The target is a rhodanese-related sulfurtransferase from Bacillota, possibly a single domain of the protein.

Target sequence: MSLDFISSKEVLKYIQQGDSVVIDIRDRKSYREGHIPGALSMPFDDFDENAPVLSGYGTIILCCERGATSLLLGRRLSRKGLRVLSIGGGMEAWRGPVV

Starting minibinder sequence: LKKEIKKLSKKILKLIKKEVKKLSKKFKVSYERLLRFFVEAFLLFKKEGEDSETAYRIVLFYLEKISKKHPESFRTPEQEEALNQ

Every structure and binding effect described here is predicted by computation, not measured.

## Step 1: R36Q and L44F

Changing the binder by R36Q and L44F is computed to be strongly unfavorable, so the starting design remains the template, the best design so far. Gln36 still lies against the target's Arg66, without the like-charge pairing of Arg36. Leu44 rested on the target's Ala68 and Thr69, whereas Phe44 only grazes them and Leu72. Poorer packing is a plausible cause, but this step cannot separate the changes.

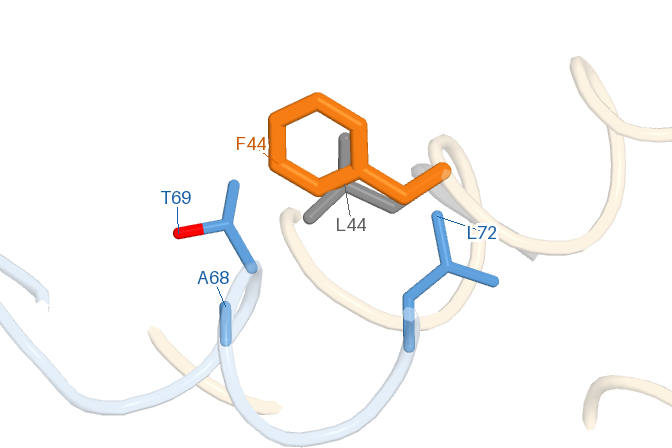
L44F beside target Ala68, Thr69 and Leu72, with the old side chain gray, the new one orange and target residues blue. Dashes in these pictures mark polar contacts in a single prediction; the text goes by what most predictions agree on, which may be fewer bonds.

## Step 2: F37D and I58F

With F37D and I58F, the modelled interaction gets weaker, and neither is kept. Phe37 covered the target's Gly67, Ala68 and Leu71, while Asp37 leaves this patch and only brushes Arg66. Phe58 retains the contact with target Arg75 and adds Leu71. Losing the nonpolar cover at position 37 may outweigh that and other new contacts.

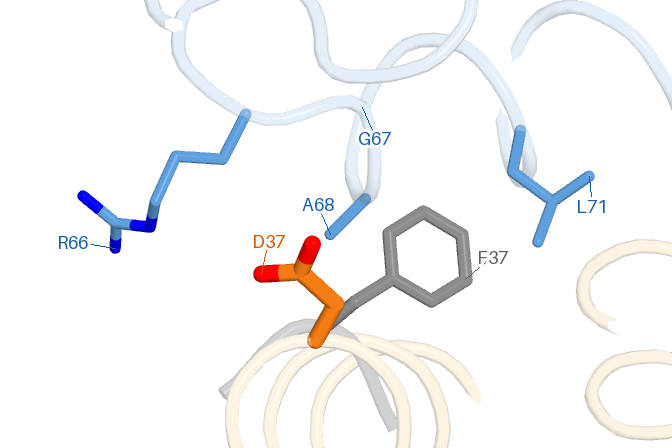
F37D with target Arg66, Gly67, Ala68 and Leu71.

## Step 3: E4L

E4L leaves predicted binding about the same and is not adopted. The position lies in the binder's first helix, where neither glutamate nor leucine makes lasting contact with the target.

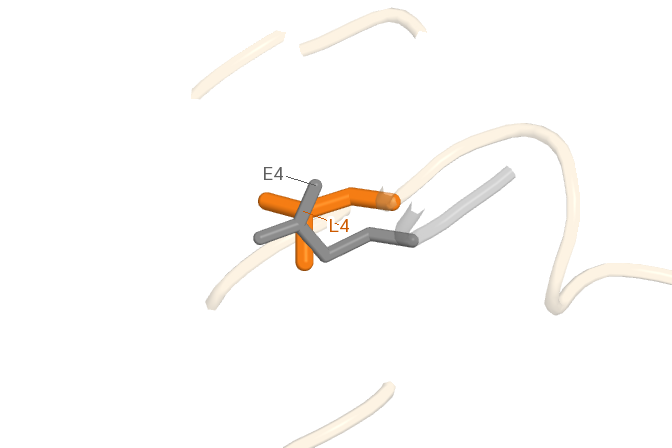
E4L, with no target residue near enough to draw.

## Step 4: Y62F and S73T

The variant with Y62F and S73T underperforms in silico and is dropped. Phe62 meets the same target residues as Tyr62: Leu3, Phe5 and Leu71. In a binder loop, Thr73 stays against the target's Gly88 but lacks the hydrogen bond that Ser73 made to its backbone. That lost bond may explain the decline, though the missing tyrosine hydroxyl could also matter.

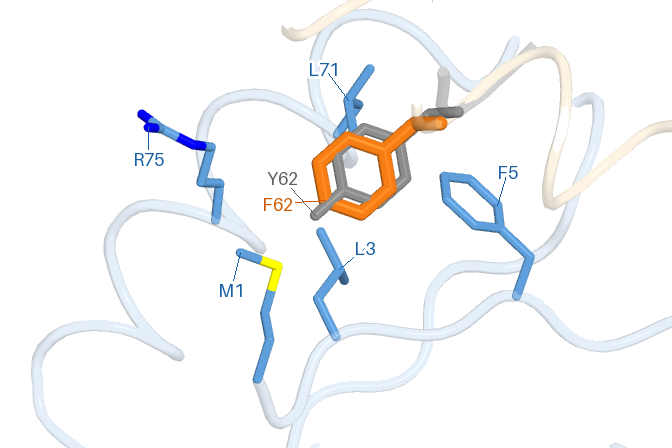
Y62F with target Met1, Leu3, Phe5, Leu71 and Arg75.

## Step 5: A41K

By the model, A41K makes the design far less likely to bind, and the template stands. Ala41, in the third helix, sits directly against the target's Ala68. The lysine variant cannot be placed on the target with confidence, so its contacts are unknown. A long, charged side chain probably fits badly into this close, nonpolar junction.

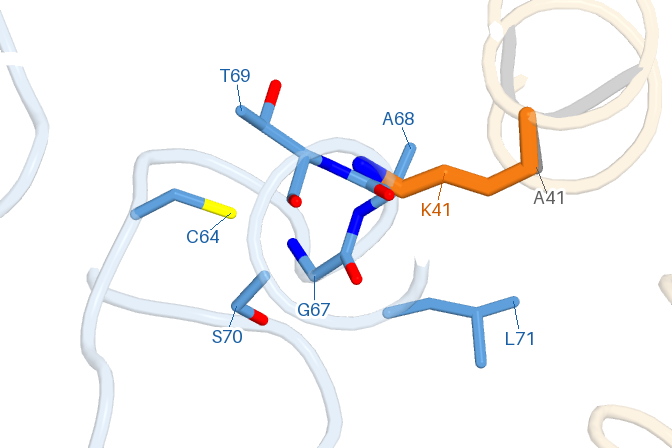
A41K laid onto the template's pose, with target Cys64, Gly67, Ala68, Thr69, Ser70 and Leu71.

## Step 6: F27Y

F27Y is computed to be about neutral and is set aside. It adds a hydroxyl to a ring in the binder's second helix that has no stable target contact before or after.

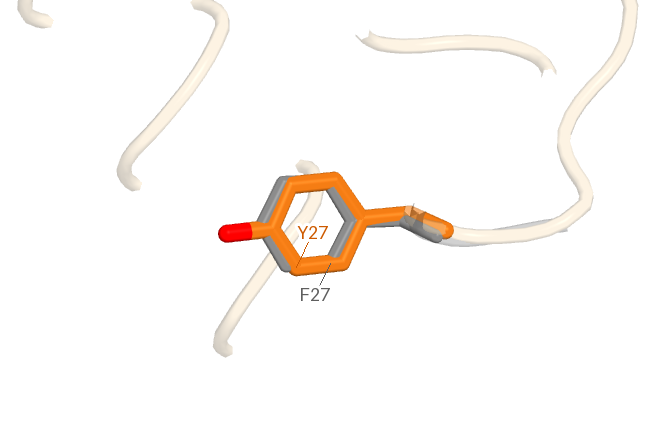
F27Y, with no target residue within drawing range.

## Step 7: R36D

With R36D, the modelled interaction is essentially unchanged, as is the template. Asp36 removes the positive charge beside the target's Arg66 and stays against it, but forms no salt bridge. Binder Glu40 gains contact with target Ala68, while Tyr62 and His70 lose theirs with target Leu3 and Phe5, respectively. Relieving the repulsion seems insufficient by itself.

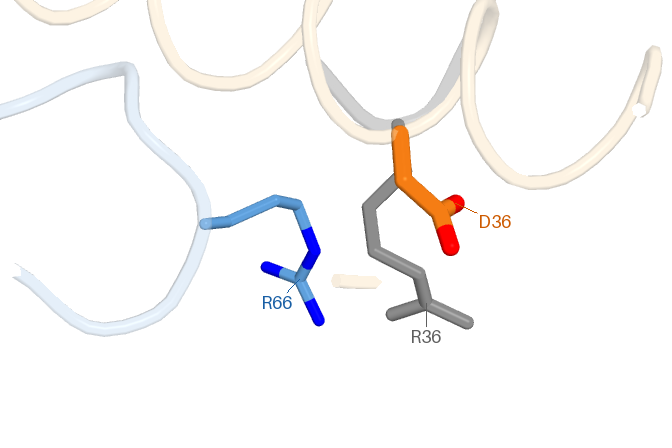
R36D beside target Arg66.

## Step 8: P77G

P77G performs on a par with the template in silico and is not retained. At this position in the binder's fifth helix, rigid proline and flexible glycine both just skim the target's Arg95, suggesting there is little contact to lose.

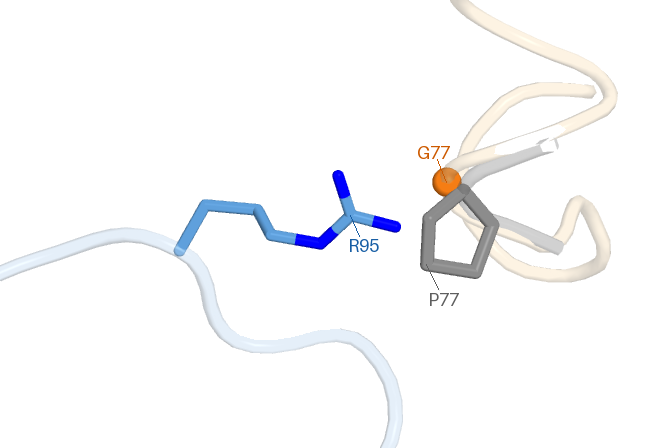
P77G near target Arg95.

## Step 9: P77D

P77D is expected neither to help nor to hurt, so Pro77 stays. Aspartate turns the glancing contact with the target's Arg95 into a salt bridge. Such a pair may contribute little at the edge of an interface, where water competes for both charges.

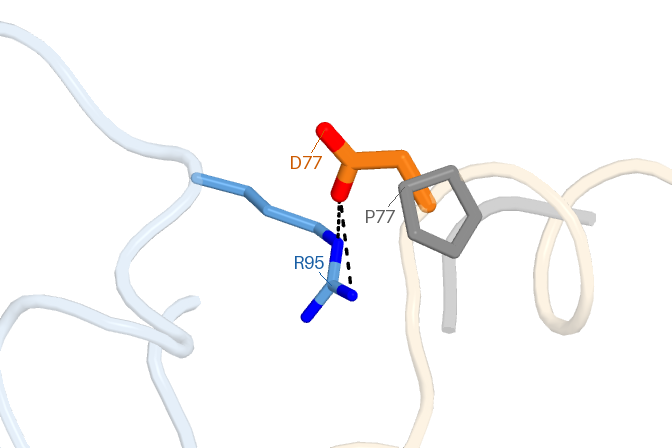
P77D near target Arg95.

## Step 10: L44F

L44F alone is expected to hurt binding severely and is discarded. Phe44 here lies on the target's Ala68 and Thr69, as Leu44 does, and binder Arg36 gains a salt bridge with target Glu92, so the contacts do not explain the drop. The rigid ring may fit this surface less well than leucine. This change could by itself account for step 1.

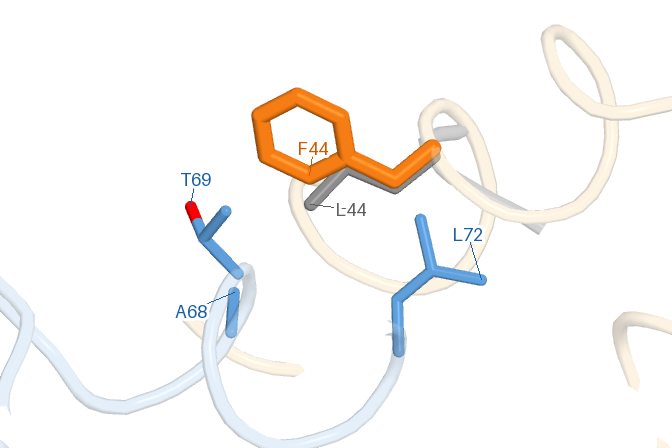
L44F with target Ala68, Thr69 and Leu72.

## Step 11: R36E, A41Y and I58V

Together, R36E, A41Y and I58V are computed to be unfavorable, and none is carried forward. Glu36 forms a salt bridge with the target's Arg66, and Val58 remains on target Arg75. Tyr41 reaches beyond Ala68 to the target's Arg66, Gly67 and Leu71, hydrogen bonding to the Arg66 backbone. Binder Phe37, however, shifts from Gly67 and Ala68 to Arg66. The tyrosine may crowd out its neighbor, although no change is tested alone.

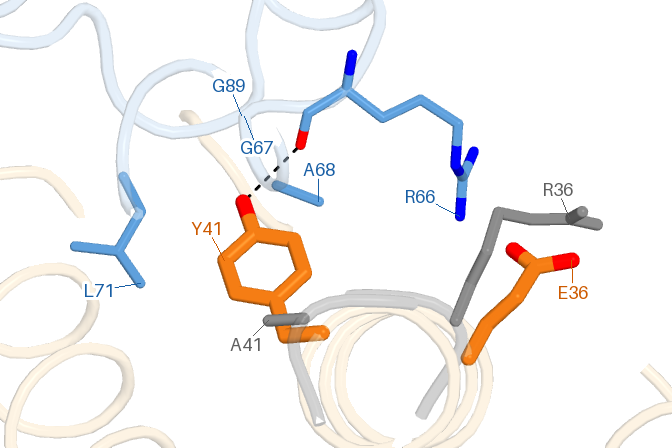
A41Y and R36E with target Arg66, Gly67, Ala68, Leu71 and Gly89.

## Step 12: F27Y, R36H and E48D

The combination of F27Y, R36H and E48D outperforms the starting design in silico and becomes the template. His36 replaces the like-charge pairing with a hydrogen bond to the target's Arg66. The shorter Asp48 preserves both the contact with target Leu72 and the salt bridge with Arg76, and binder Glu40 now meets target Ala68. Tyr27 stays clear of the target and was neutral alone, which points toward His36 or Asp48 without distinguishing them.

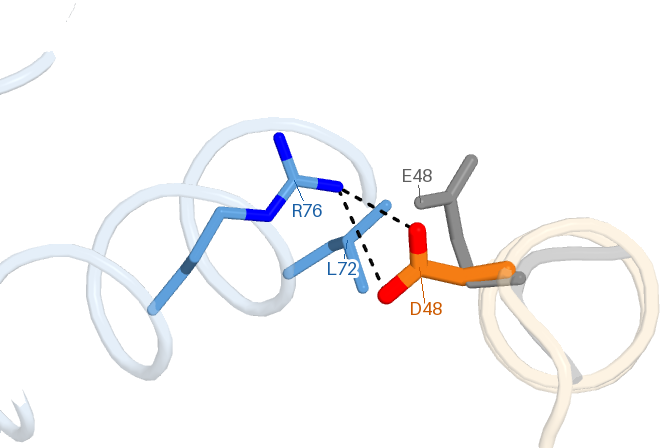
E48D with target Leu72 and Arg76.

## Step 13: Y62W

Y62W makes the modelled interaction stronger and joins the template. In the fourth helix, Trp62 keeps the tyrosine's contacts with the target's Leu3, Phe5 and Leu71 and extends to Asp4, although binder His70 no longer rests against Phe5. The broader ring probably covers this largely hydrophobic patch more fully.

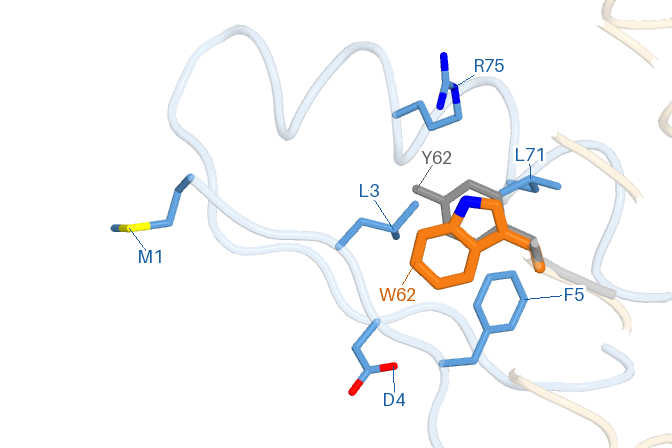
Y62W with target Met1, Leu3, Asp4, Phe5, Leu71 and Arg75.

## Step 14: L34A and S67T

With L34A and S67T, the design is more likely to bind, by the model, and both enter the template. Neither position contacts the target consistently before or after, so the interface offers no explanation. They lie in the third and fourth helices, which supply most of the binding surface, and might alter how those helices settle.

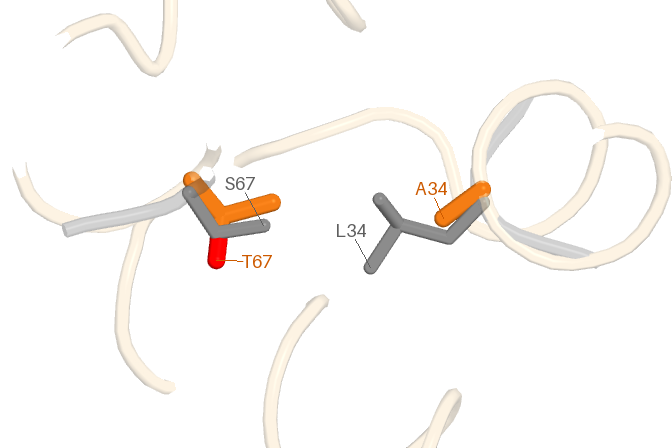
L34A and S67T, with no target residue close enough to draw.

## Step 15: L44V, W62Y and S73I

Combining L44V, W62Y and S73I is computed to be highly unfavorable, and the template is unchanged. The shorter Val44 gives up the target's Ala68 and Thr69 for Leu72. Tyr62 loses target Asp4 and picks up Arg75, and Ile73 has no hydroxyl to bond with the target's Gly88 backbone. Binder Arg33 also loses its salt bridge with target Glu92, and Phe37 its contact with Ala68. Undoing step 13 probably contributes, but each change's share is unknown.

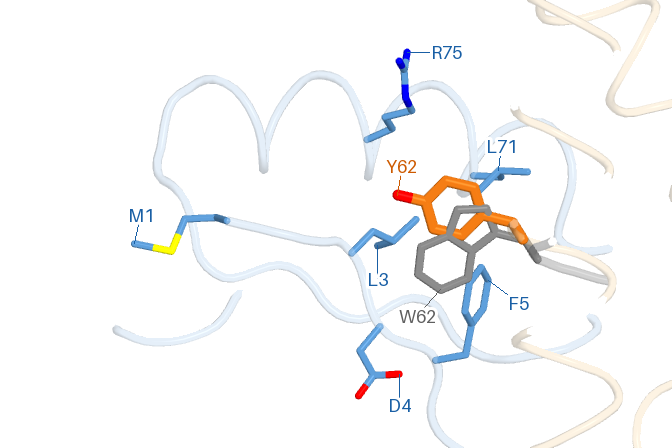
W62Y with target Met1, Leu3, Asp4, Phe5, Leu71 and Arg75.

## Step 16: E72D and F74L

E72D and F74L leave the modelled interaction about level and are not taken up. In the binder loop, Asp72 hydrogen bonds to the target's Ser7, which Glu72 only grazed. Leu74 loses the faint contacts of Phe74 with target Arg66 and Gly89, while binder Phe37 gains target Phe5. These shifts may be minor or may cancel.

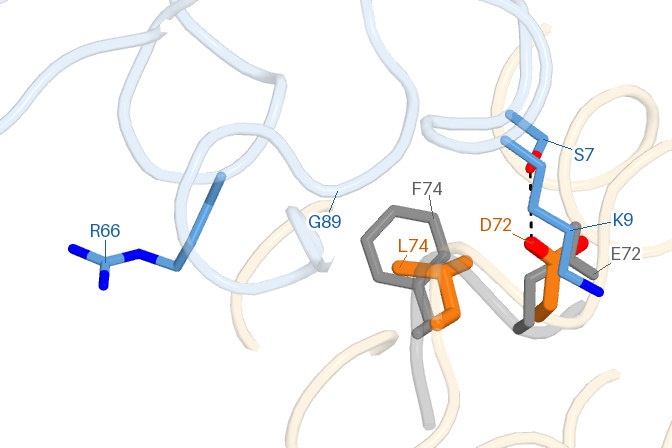
E72D and F74L with target Ser7, Lys9, Arg66 and Gly89.

## The final design and what the target favors

The best design is the template from step 14, carrying F27Y, L34A, R36H, E48D, Y62W and S67T. It far outperforms the starting design in silico, and its interface is predicted with confidence.

Final sequence: LKKEIKKLSKKILKLIKKEVKKLSKKYKVSYERALHFFVEAFLLFKKDGEDSETAYRIVLFWLEKITKKHPESFRTPEQEEALNQ

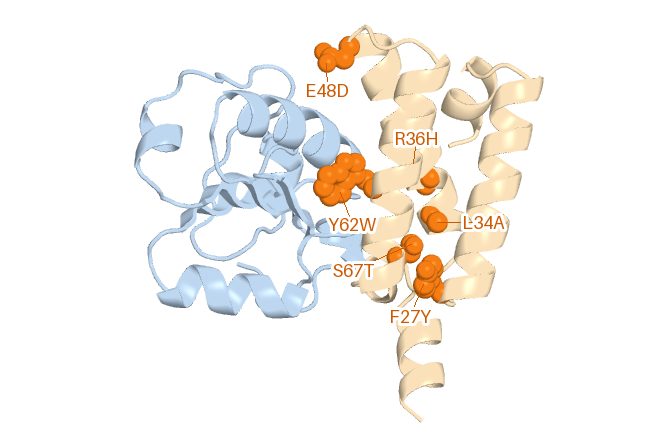
The final complex, with the target pale blue, the binder pale orange and side chains that differ from the start as orange spheres.

The predictions favor a closely fitted nonpolar core. On the binder's third helix, Phe37, a small Ala41, Leu44 and Phe45 cover the target's Gly67, Ala68, Thr69, Leu71, Leu72 and Arg75. On the fourth, a large aromatic at position 62, with tryptophan preferred to tyrosine, covers target Leu3, Phe5 and Leu71. It is flanked by Ile58 on target Arg75 and Ile66 on Phe5.

Around this core, the favored design matches the target's polar groups. Binder His36 and Glu40 engage Arg66, Asp48 pairs with Arg76, Arg33 with Glu92, and Lys65 and Lys69 with Asp4. Binder His70 and Ser73 hydrogen bond to the backbone of Phe5 and Gly88. Most of these pairings are not tested individually.

The predictions argue most clearly against lysine at binder position 41 and phenylalanine at 44. Asp37, Tyr41, Val44, and threonine or isoleucine at 73 are also suspect, though they appear only alongside other changes. An added salt bridge at the rim, as with Asp77, brings no computed gain.